# Stepwise mutation of a minibinder against an AbiEii/AbiGii family nucleotidyl transferase

The target was a nucleotidyl transferase AbiEii/AbiGii toxin family protein from Trametes.

Target sequence: MSRTGLAALSDAIGENYASLGLTQDALPIRAIVAGGALAVLKFGTRTSTLDVDFALDAPQGALEESLVKLAATDAVRRVNDGNLGHYWFNPAVRFYAHMAPYGTTYADALAQGEVVFETTHLVLYAMPWRFQLFRKLARMSRDSRCGLEVRATDVQDAANILWHMREKGGREVTFEEVCGWYVDPRVRMSKEAAGLVADSYREQYGGSFVV

Starting minibinder: MTEEEREELIKQLIEDIREYLKYNFKTLLIQIDLIIKRNDSPDDVKELIEEVVASDIVEVVETIGEMILDHFANL

Predicted complex (target, then binder):
């Protein structure tokens, strides 16, 4: 499902970029992605309709983002199967990806080099795994502090990221290490939230996330 | 935290929201302008603009909501 939607998005970009005054040099559009898209495209742990969270490079201007947003709406019409919502490919994560202390996130994703979708019009890179894990734990910690239920999908995604990073790096990371990856005064990490991730990681993968 | 640190966090939230909305509206207006220029039918223009505006409303609500929750968690 996500690959069908991404193909339609790619086609719409190719058909519309010139109408916005962009030249062929603007292609491929390169974006970094996170969220449920990676659970489907990379991990294969979900098959449901998903939102793709994206960000463009900070120097890319309003024309490129307008192209992508318009093309994402057009993709819904092209797929026409009811599984894509009008907001399935959204830039909400750009708020975090371009602000301190996360200002290198786009460059780090390109250096990481994990392409999850590629056409002549569109290339999608996985966001840095450190960024994704840090932000997932931050959100779980915030939700817990605010009296909200911690999202089961956040716990599962965090466990999957730990597994992926162990497979690539050959060692387990610890909660203390994760907390040190970024200095963000808006984040107060929770050992309770990290404990949920540690339990899920152990149950699913036999791994150890020391909290 | 000090009263001064709390006030600075609130100012930062307001500035983040302002900058986000400014950028968001710029991209929305670019999309609307293109829809109007490319379509001759008033009914088609109306339908297409409604779709991009509906998508944009969802984006704004989700983005500002997350900003506020993050800020609340720090206060």
């Amino acid at each position: 499902m996500s690959r069908t939607g991404l193909a339609a998005l790619s086609d719409a970009i190719g058909e519309n970029y010139a109408s916005l005054g962009l030249t062929q040099d603007a292609l491929p559009i390169r974006a970094i992605v996170a969220g449920g898209a990676l659970a489907v495209l990379k991990f294969g742990t979900r098959t449901s309709t998903l939102d793709v969270d994206f960000a463009l490079d900070a120097p890319q201007g309003a024309l490129e983002e307008s192209l992508v947003k318009l093309a994402a709406t057009d993709a819904v019409r092209r797929v026409n199967d009811g599984n894509l919502g009008h907001y399935w490919f959204n830039p909400a994560v750009r708020f975090y990806a371009h602000m301190a202390p996360y200002g290198t996130t786009y460059a780090d994703a390109l250096a990481q080099g994990e392409v999850v979708f590629e056409t002549t019009h569109l290339v999608l890179y996985a966001m840095p795994w450190r960024f994704q894990l840090f932000r997932k734990l931050a959100r779980m910690s915030r939700d817990s502090r605010c009296g909200l239920e911690v999202r089961a999908t956040d716990v599962q995604d965090a466990a999957n990221i730990l597994w992926h990073m162990r497979e690539k790096g050959g060692r387990e990371v610890t909660f203390e290490e994760v907390c040190g990856w970024y200095v963000d005064p808006r984040v107060r990490m929770s050992k309770e939230a990290a404990g949920l991730v540690a339990d899920s990681y152990r149950e699913q993968y036999g791994g150890s996330f020391v909290v | 935290m000090t009263e001064e640190e709390r006030e600075e966090l609130i100012k930062q939230l307001i500035e983040d929201i302002r900058e986000y909305l400014k950028y968001n509206f710029k991209t929305l207006l670019i999309q609307i302008d293109l829809i109007i220029k490319r379509n001759d039918s008033p009914d088609d223009v109306k339908e297409l603009i409604e779709e991009v505006v509906a998508s944009d409303i969802v984006e704004v609500v989700e983005t500002i909501g997350e900003m506020i929750l993050d800020h609340f968690a720090n206060l």

All structures and binding outcomes described here were predicted by computation, and none was measured.

## Step 1: D70→Y

The mutation D70→Y, in the binder's second helix, was expected to reduce affinity. The aspartate had formed salt bridges with target R135 and R142 and a hydrogen bond to Y96. Tyrosine lay against target F95, Y96, M99 and R186 and hydrogen-bonded to R186 and the A100 backbone, but binder E66 and A73 also lost their contacts with target R142. The added packing apparently could not replace the charge pairing, and the starting design remained the current lead.

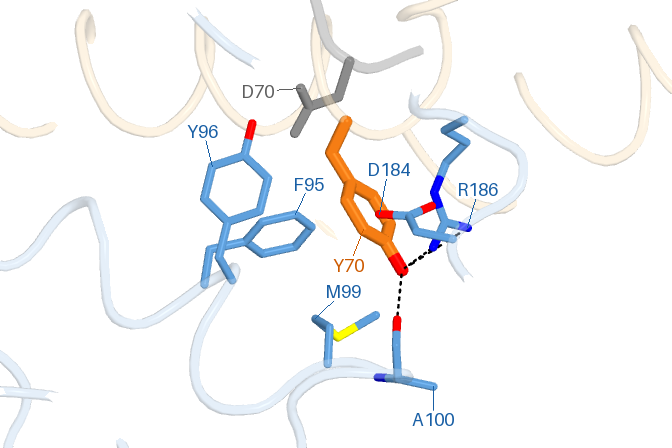
D70→Y near target F95, Y96, M99 and R186, with the old binder laid onto the new pose; the old side chain is gray, the new one orange and target residues blue. Each close-up shows one of several predicted models, with close polar atoms joined by dashes; the text counts only contacts that most of the models share.

## Step 2: Q31→S

In the first helix, Q31→S was also expected to reduce affinity. Glutamine had rested against target S66, whereas serine touched L70 instead, and binder D70 no longer packed against target Y96. A side chain this short probably filled the site less well, and it was not kept.

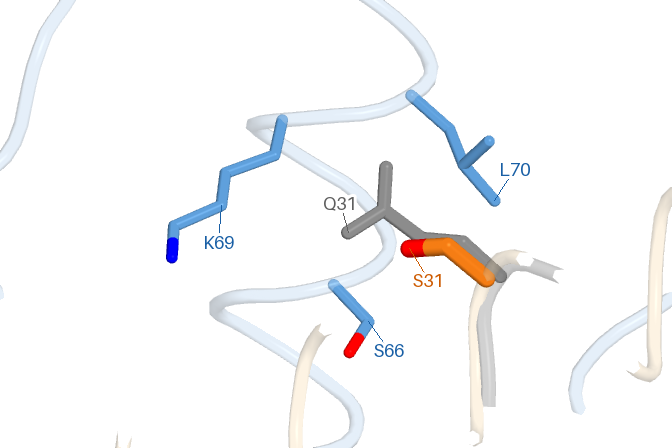
Q31→S beside target S66, K69 and L70.

## Step 3: E59→Q

Predicted affinity was essentially unchanged by E59→Q in the second helix. Removing the charge cost the salt bridge to target K69 and the contact with P91, leaving only packing against Y87. Binder D56 paired with target K69 instead, which may have compensated. The current lead retained E59.

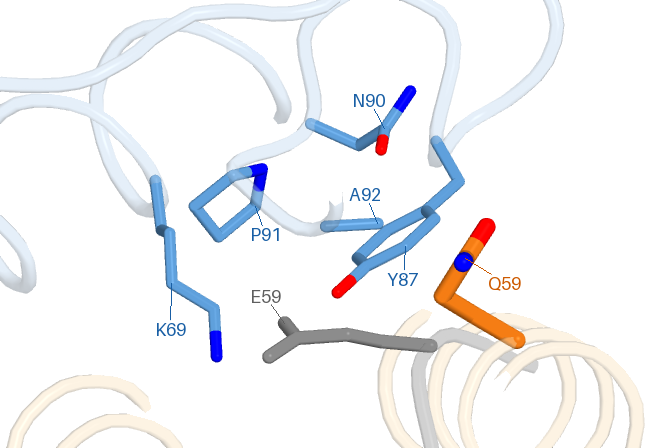
E59→Q with target K69, Y87 and P91.

## Step 4: E66→T

The mutation E66→T was expected to reduce affinity sharply and was discarded. This second-helix glutamate had formed salt bridges with target R142 and R151. The variant could not be placed reliably on the target, so its contacts were unknown, but a short, neutral threonine would lack both the reach and the charge to engage those arginines.

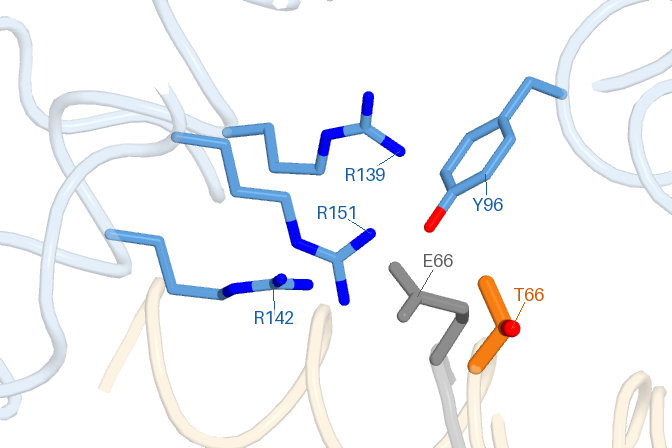
E66→T near target R139, R142 and R151.

## Step 5: R38→F

A large reduction in affinity was predicted for R38→F. Arginine at this first-helix position had hydrogen-bonded to target N16, which a phenylalanine side chain cannot do. No trustworthy binding arrangement emerged, so the lost bond was only a possible explanation. The arginine stayed.

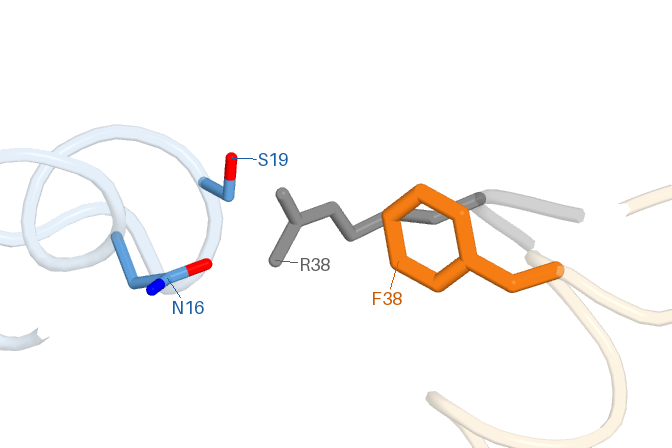
R38→F near target N16 and S19, with the variant laid onto the earlier design's pose.

## Step 6: Q31→M

The mutation Q31→M was expected to enhance affinity greatly. Where glutamine had touched only target S66, methionine lay across S66, K69 and L70. Binder Y20 and Y23 also gained contacts with target Q60 and G61, respectively, although binder T27 lost a backbone hydrogen bond to target S66.

Together with the serine result, this suggested that the site rewarded both length and hydrophobicity: flexible methionine could cover the leucine and the aliphatic stem of the lysine without burying a polar amide. This variant became the current lead.

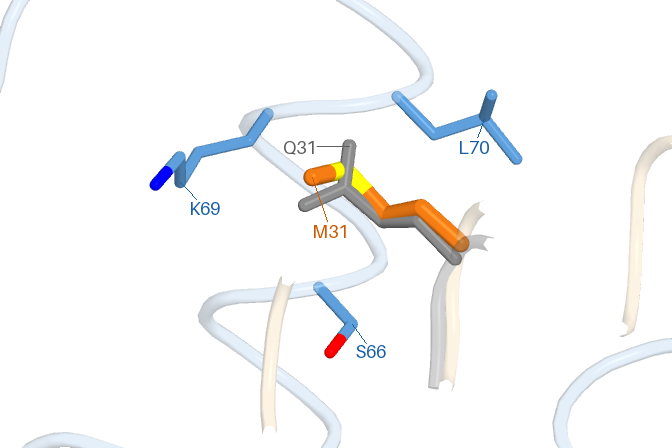
Q31→M beside target S66, K69 and L70.

## Step 7: V58→I

Little change in affinity was expected from V58→I in the second helix. Both residues packed against target Y87, so the extra carbon found no new partner. Salt bridges appeared elsewhere, from binder R38 and D44 to target D74 and R77, without an overall benefit. Valine was retained.

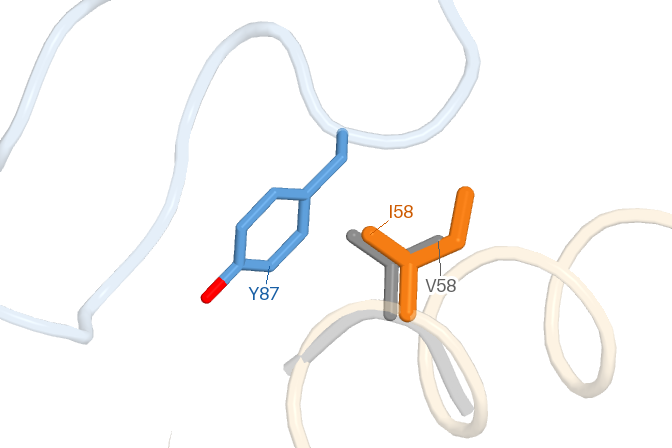
V58→I next to target Y87.

## Step 8: R38→H

The mutation R38→H was expected to reduce affinity severely. Histidine lost the hydrogen bond to target N16 and found no lasting partner. Contacts also shifted elsewhere: binder Y20 and Y23 left target Q60, while binder D16 engaged target F95 and R186. Since neither ring could stand in for arginine, its long reach and charged, hydrogen-bonding tip probably mattered. The current lead was unchanged.

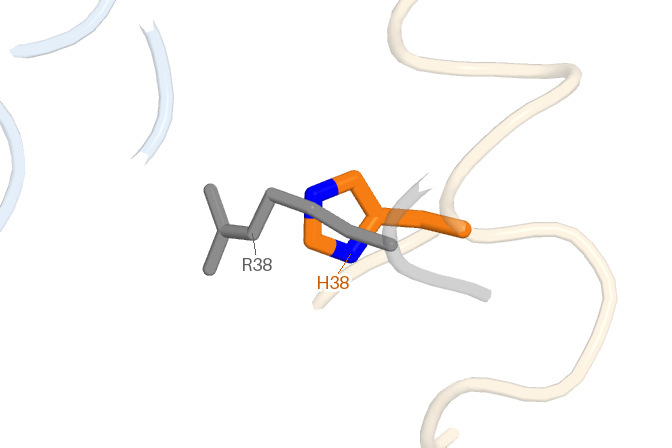
R38→H, with the old binder laid onto the new pose and no target residue close enough to be drawn.

## Step 9: N74→S

At the end of the second helix, N74→S was expected to enhance affinity. Asparagine had leaned on target R186, whereas serine made a backbone hydrogen bond to R188. The smaller side chain may have let the helix end settle against this target loop. Farther away, binder R38 gained a salt bridge with target D74, and binder L48 moved from target R77 to T73. The mutation joined M31 in the current lead.

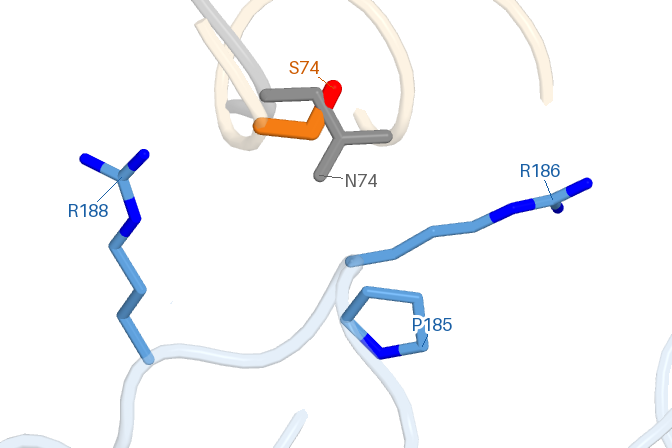
N74→S near target P185, R186 and R188.

## Step 10: E62→K

The charge reversal E62→K, in the second helix, was expected to reduce affinity and was not adopted. Glutamate had hydrogen-bonded to target Y87, but lysine made no persistent contact, and binder Y20 and Y23 lost their hold on target Q60. Lysine cannot accept a hydrogen bond from the tyrosine hydroxyl, and its charge may have suited this arginine-rich face poorly.

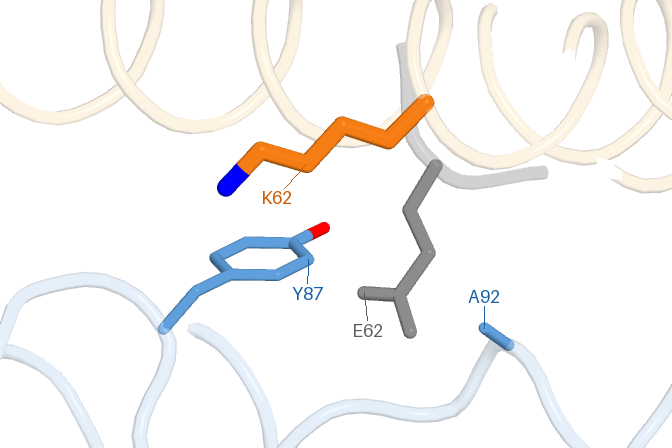
E62→K with target Y87 and A92.

## Step 11: L34→K

Predicted affinity fell steeply with L34→K in the first helix. Leucine had nestled against target S19, L20 and L70. Lysine still touched S19 and L20 and hydrogen-bonded to the S19 backbone, but it lost L70; binder Y20 and Y23 also left target Q60 and G61. The new bond probably could not repay the cost of placing a charge in a hydrophobic patch, and leucine was kept.

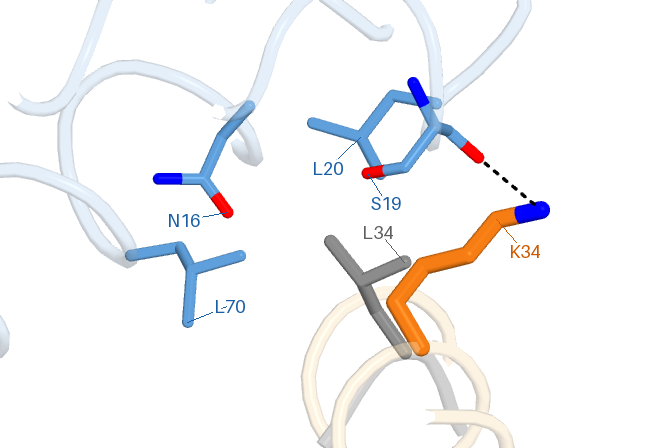
L34→K among target N16, S19, L20 and L70.

## Step 12: T63→V

The mutation T63→V was expected to leave affinity about the same. Threonine in the second helix had only grazed target A92, while the similarly shaped but nonpolar valine packed against A92 and F95. Binder K26 lost its contact with target G61. The closer local packing brought no clear gain, so valine was not carried forward.

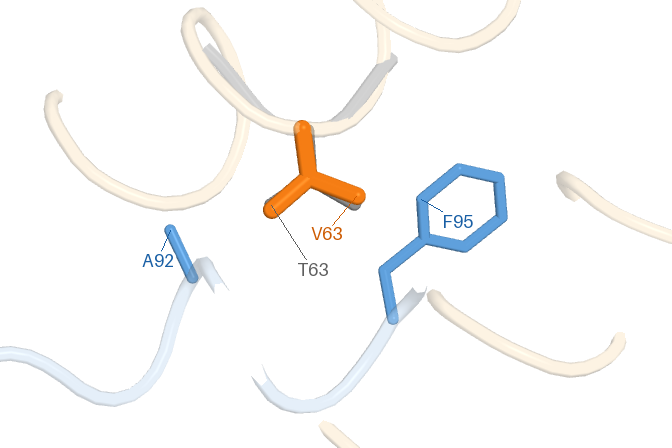
T63→V beside target A92 and F95.

## Step 13: I35→V

No appreciable change in affinity was predicted for I35→V in the first helix. Isoleucine had packed against target L70, which the shorter valine scarcely reached. This contact thus seemed less important than the packing of neighbouring binder L34. The current lead kept isoleucine.

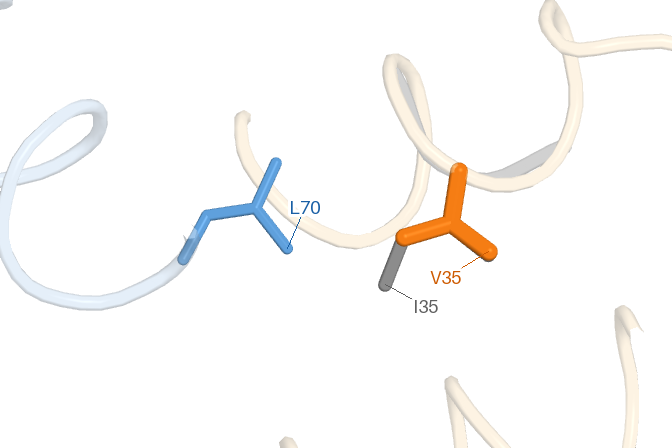
I35→V next to target L70.

## Step 14: L48→Q

The mutation L48→Q, in the second helix, was expected to enhance affinity. Leucine had touched target T73, whereas glutamine lay against R77. In the first helix, binder L34 and R38 gained contacts with target N16 and L70, respectively. An amide may have suited the charged surroundings better than leucine, although it formed no hydrogen bond to the target. The variant became the current lead, carrying M31, Q48 and S74.

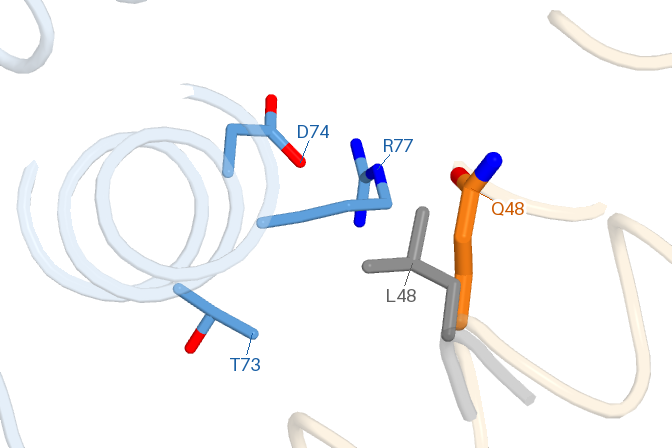
L48→Q near target T73, D74 and R77.

## Step 15: E51→W

Affinity was expected to remain similar after E51→W in the second helix. Glutamate had formed a salt bridge with target R77 and touched H86, while tryptophan spread over V76, R77 and H86. Broader packing appeared to offset the lost charge pair without surpassing it, so the mutation was not kept.

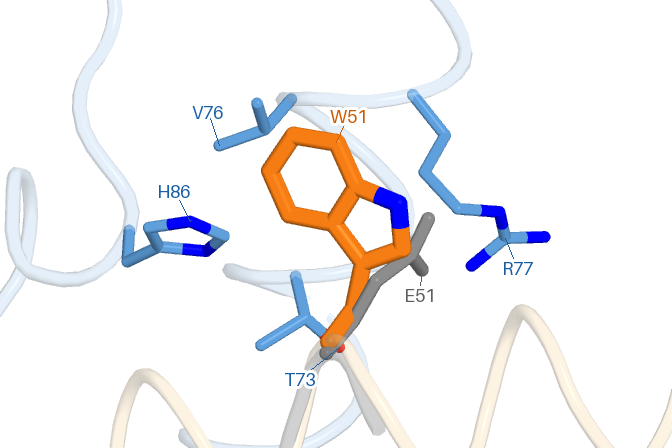
E51→W with target V76, R77 and H86.

## Step 16: S55→I

The mutation S55→I had little predicted effect on affinity. This second-helix serine had touched target H86 and hydrogen-bonded to its backbone. Isoleucine gave up the bond but packed against both T73 and H86, while binder E51 lost contact with target H86. The exchange seemed roughly even, and serine stayed.

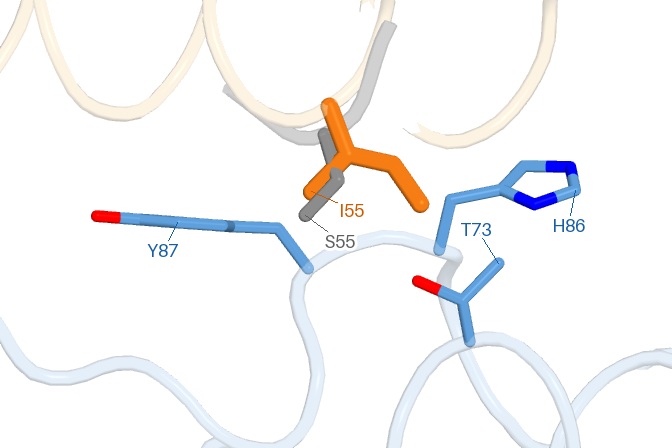
S55→I near target T73, H86 and Y87.

## Step 17: L75→I

At the binder's C terminus, L75→I was expected to make little difference to affinity. Leucine had merely brushed target R188, and isoleucine had no stable contact, consistent with a position on the fringe of the interface. The current lead was unchanged.

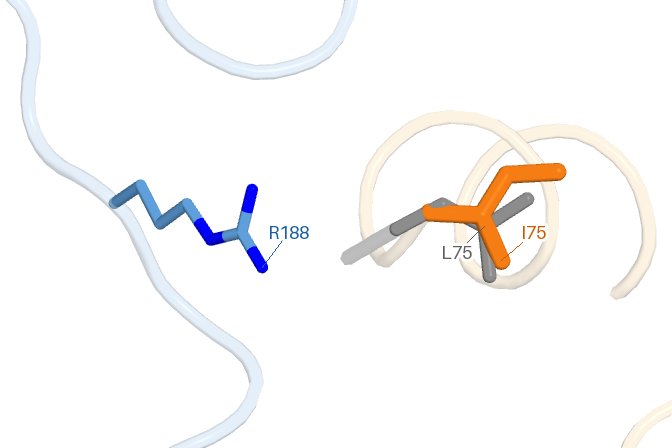
L75→I near target R188.

## Step 18: E51→D

Predicted affinity held roughly steady with E51→D. The shorter acid preserved the salt bridge to target R77 but no longer touched H86. As with tryptophan, keeping an interaction with R77 seemed sufficient, and glutamate was retained.

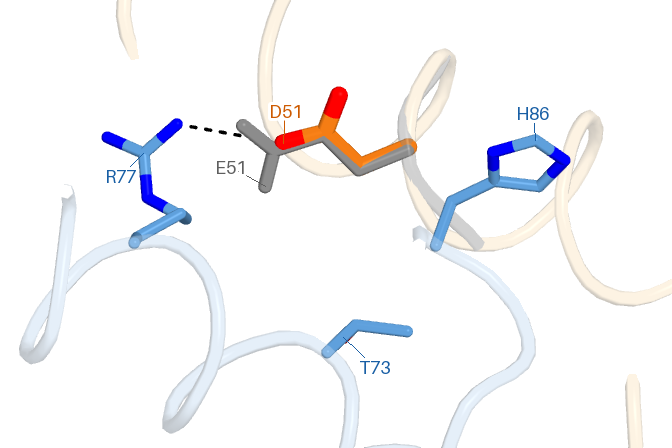
E51→D with target T73, R77 and H86.

## The resulting design

The best design overall carried Q31→M/L48→Q/N74→S. Its interface was modelled with confidence, and it was expected to bind much more strongly than the starting minibinder.

Final sequence: MTEEEREELIKQLIEDIREYLKYNFKTLLIMIDLIIKRNDSPDDVKEQIEEVVASDIVEVVETIGEMILDHFASL

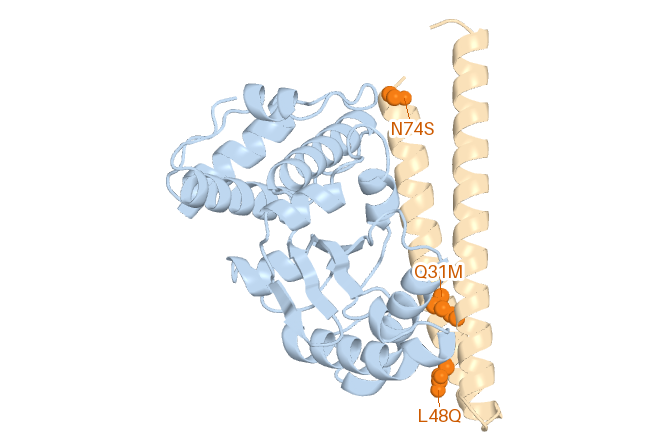
The whole final complex, with the target pale blue, the binder pale orange and side chains that differ from the start shown as orange spheres.

## What the target wanted from a binder

On the binder's first helix, the predictions favored hydrophobic side chains around target L20 and L70: a long methionine at position 31 and leucine at 34. They also favored arginine at 38, which reached target N16 and, in the final design, D74. Binder Y23, T27 and I30 extended this contact surface toward target A62, but were never varied.

On the second helix, the predictions favored acids at binder positions 66 and 70, facing target R142 and Y96, and glutamate over lysine at 62. Glutamine was preferred to leucine at 48, beside target R77, and serine to asparagine at 74, beside target R188. Binder positions 35, 51, 55, 58, 59, 63 and 75 tolerated the mutations tried, without a clear gain.

The changes to avoid were shortening binder residue 31 to serine, putting lysine at 34 or 62, replacing R38 with a ring, and exchanging the acids at 66 and 70 for neutral residues. Extra packing did not by itself raise predicted affinity; the largest gain came where a flexible nonpolar side chain met the surface formed by target S66, K69 and L70.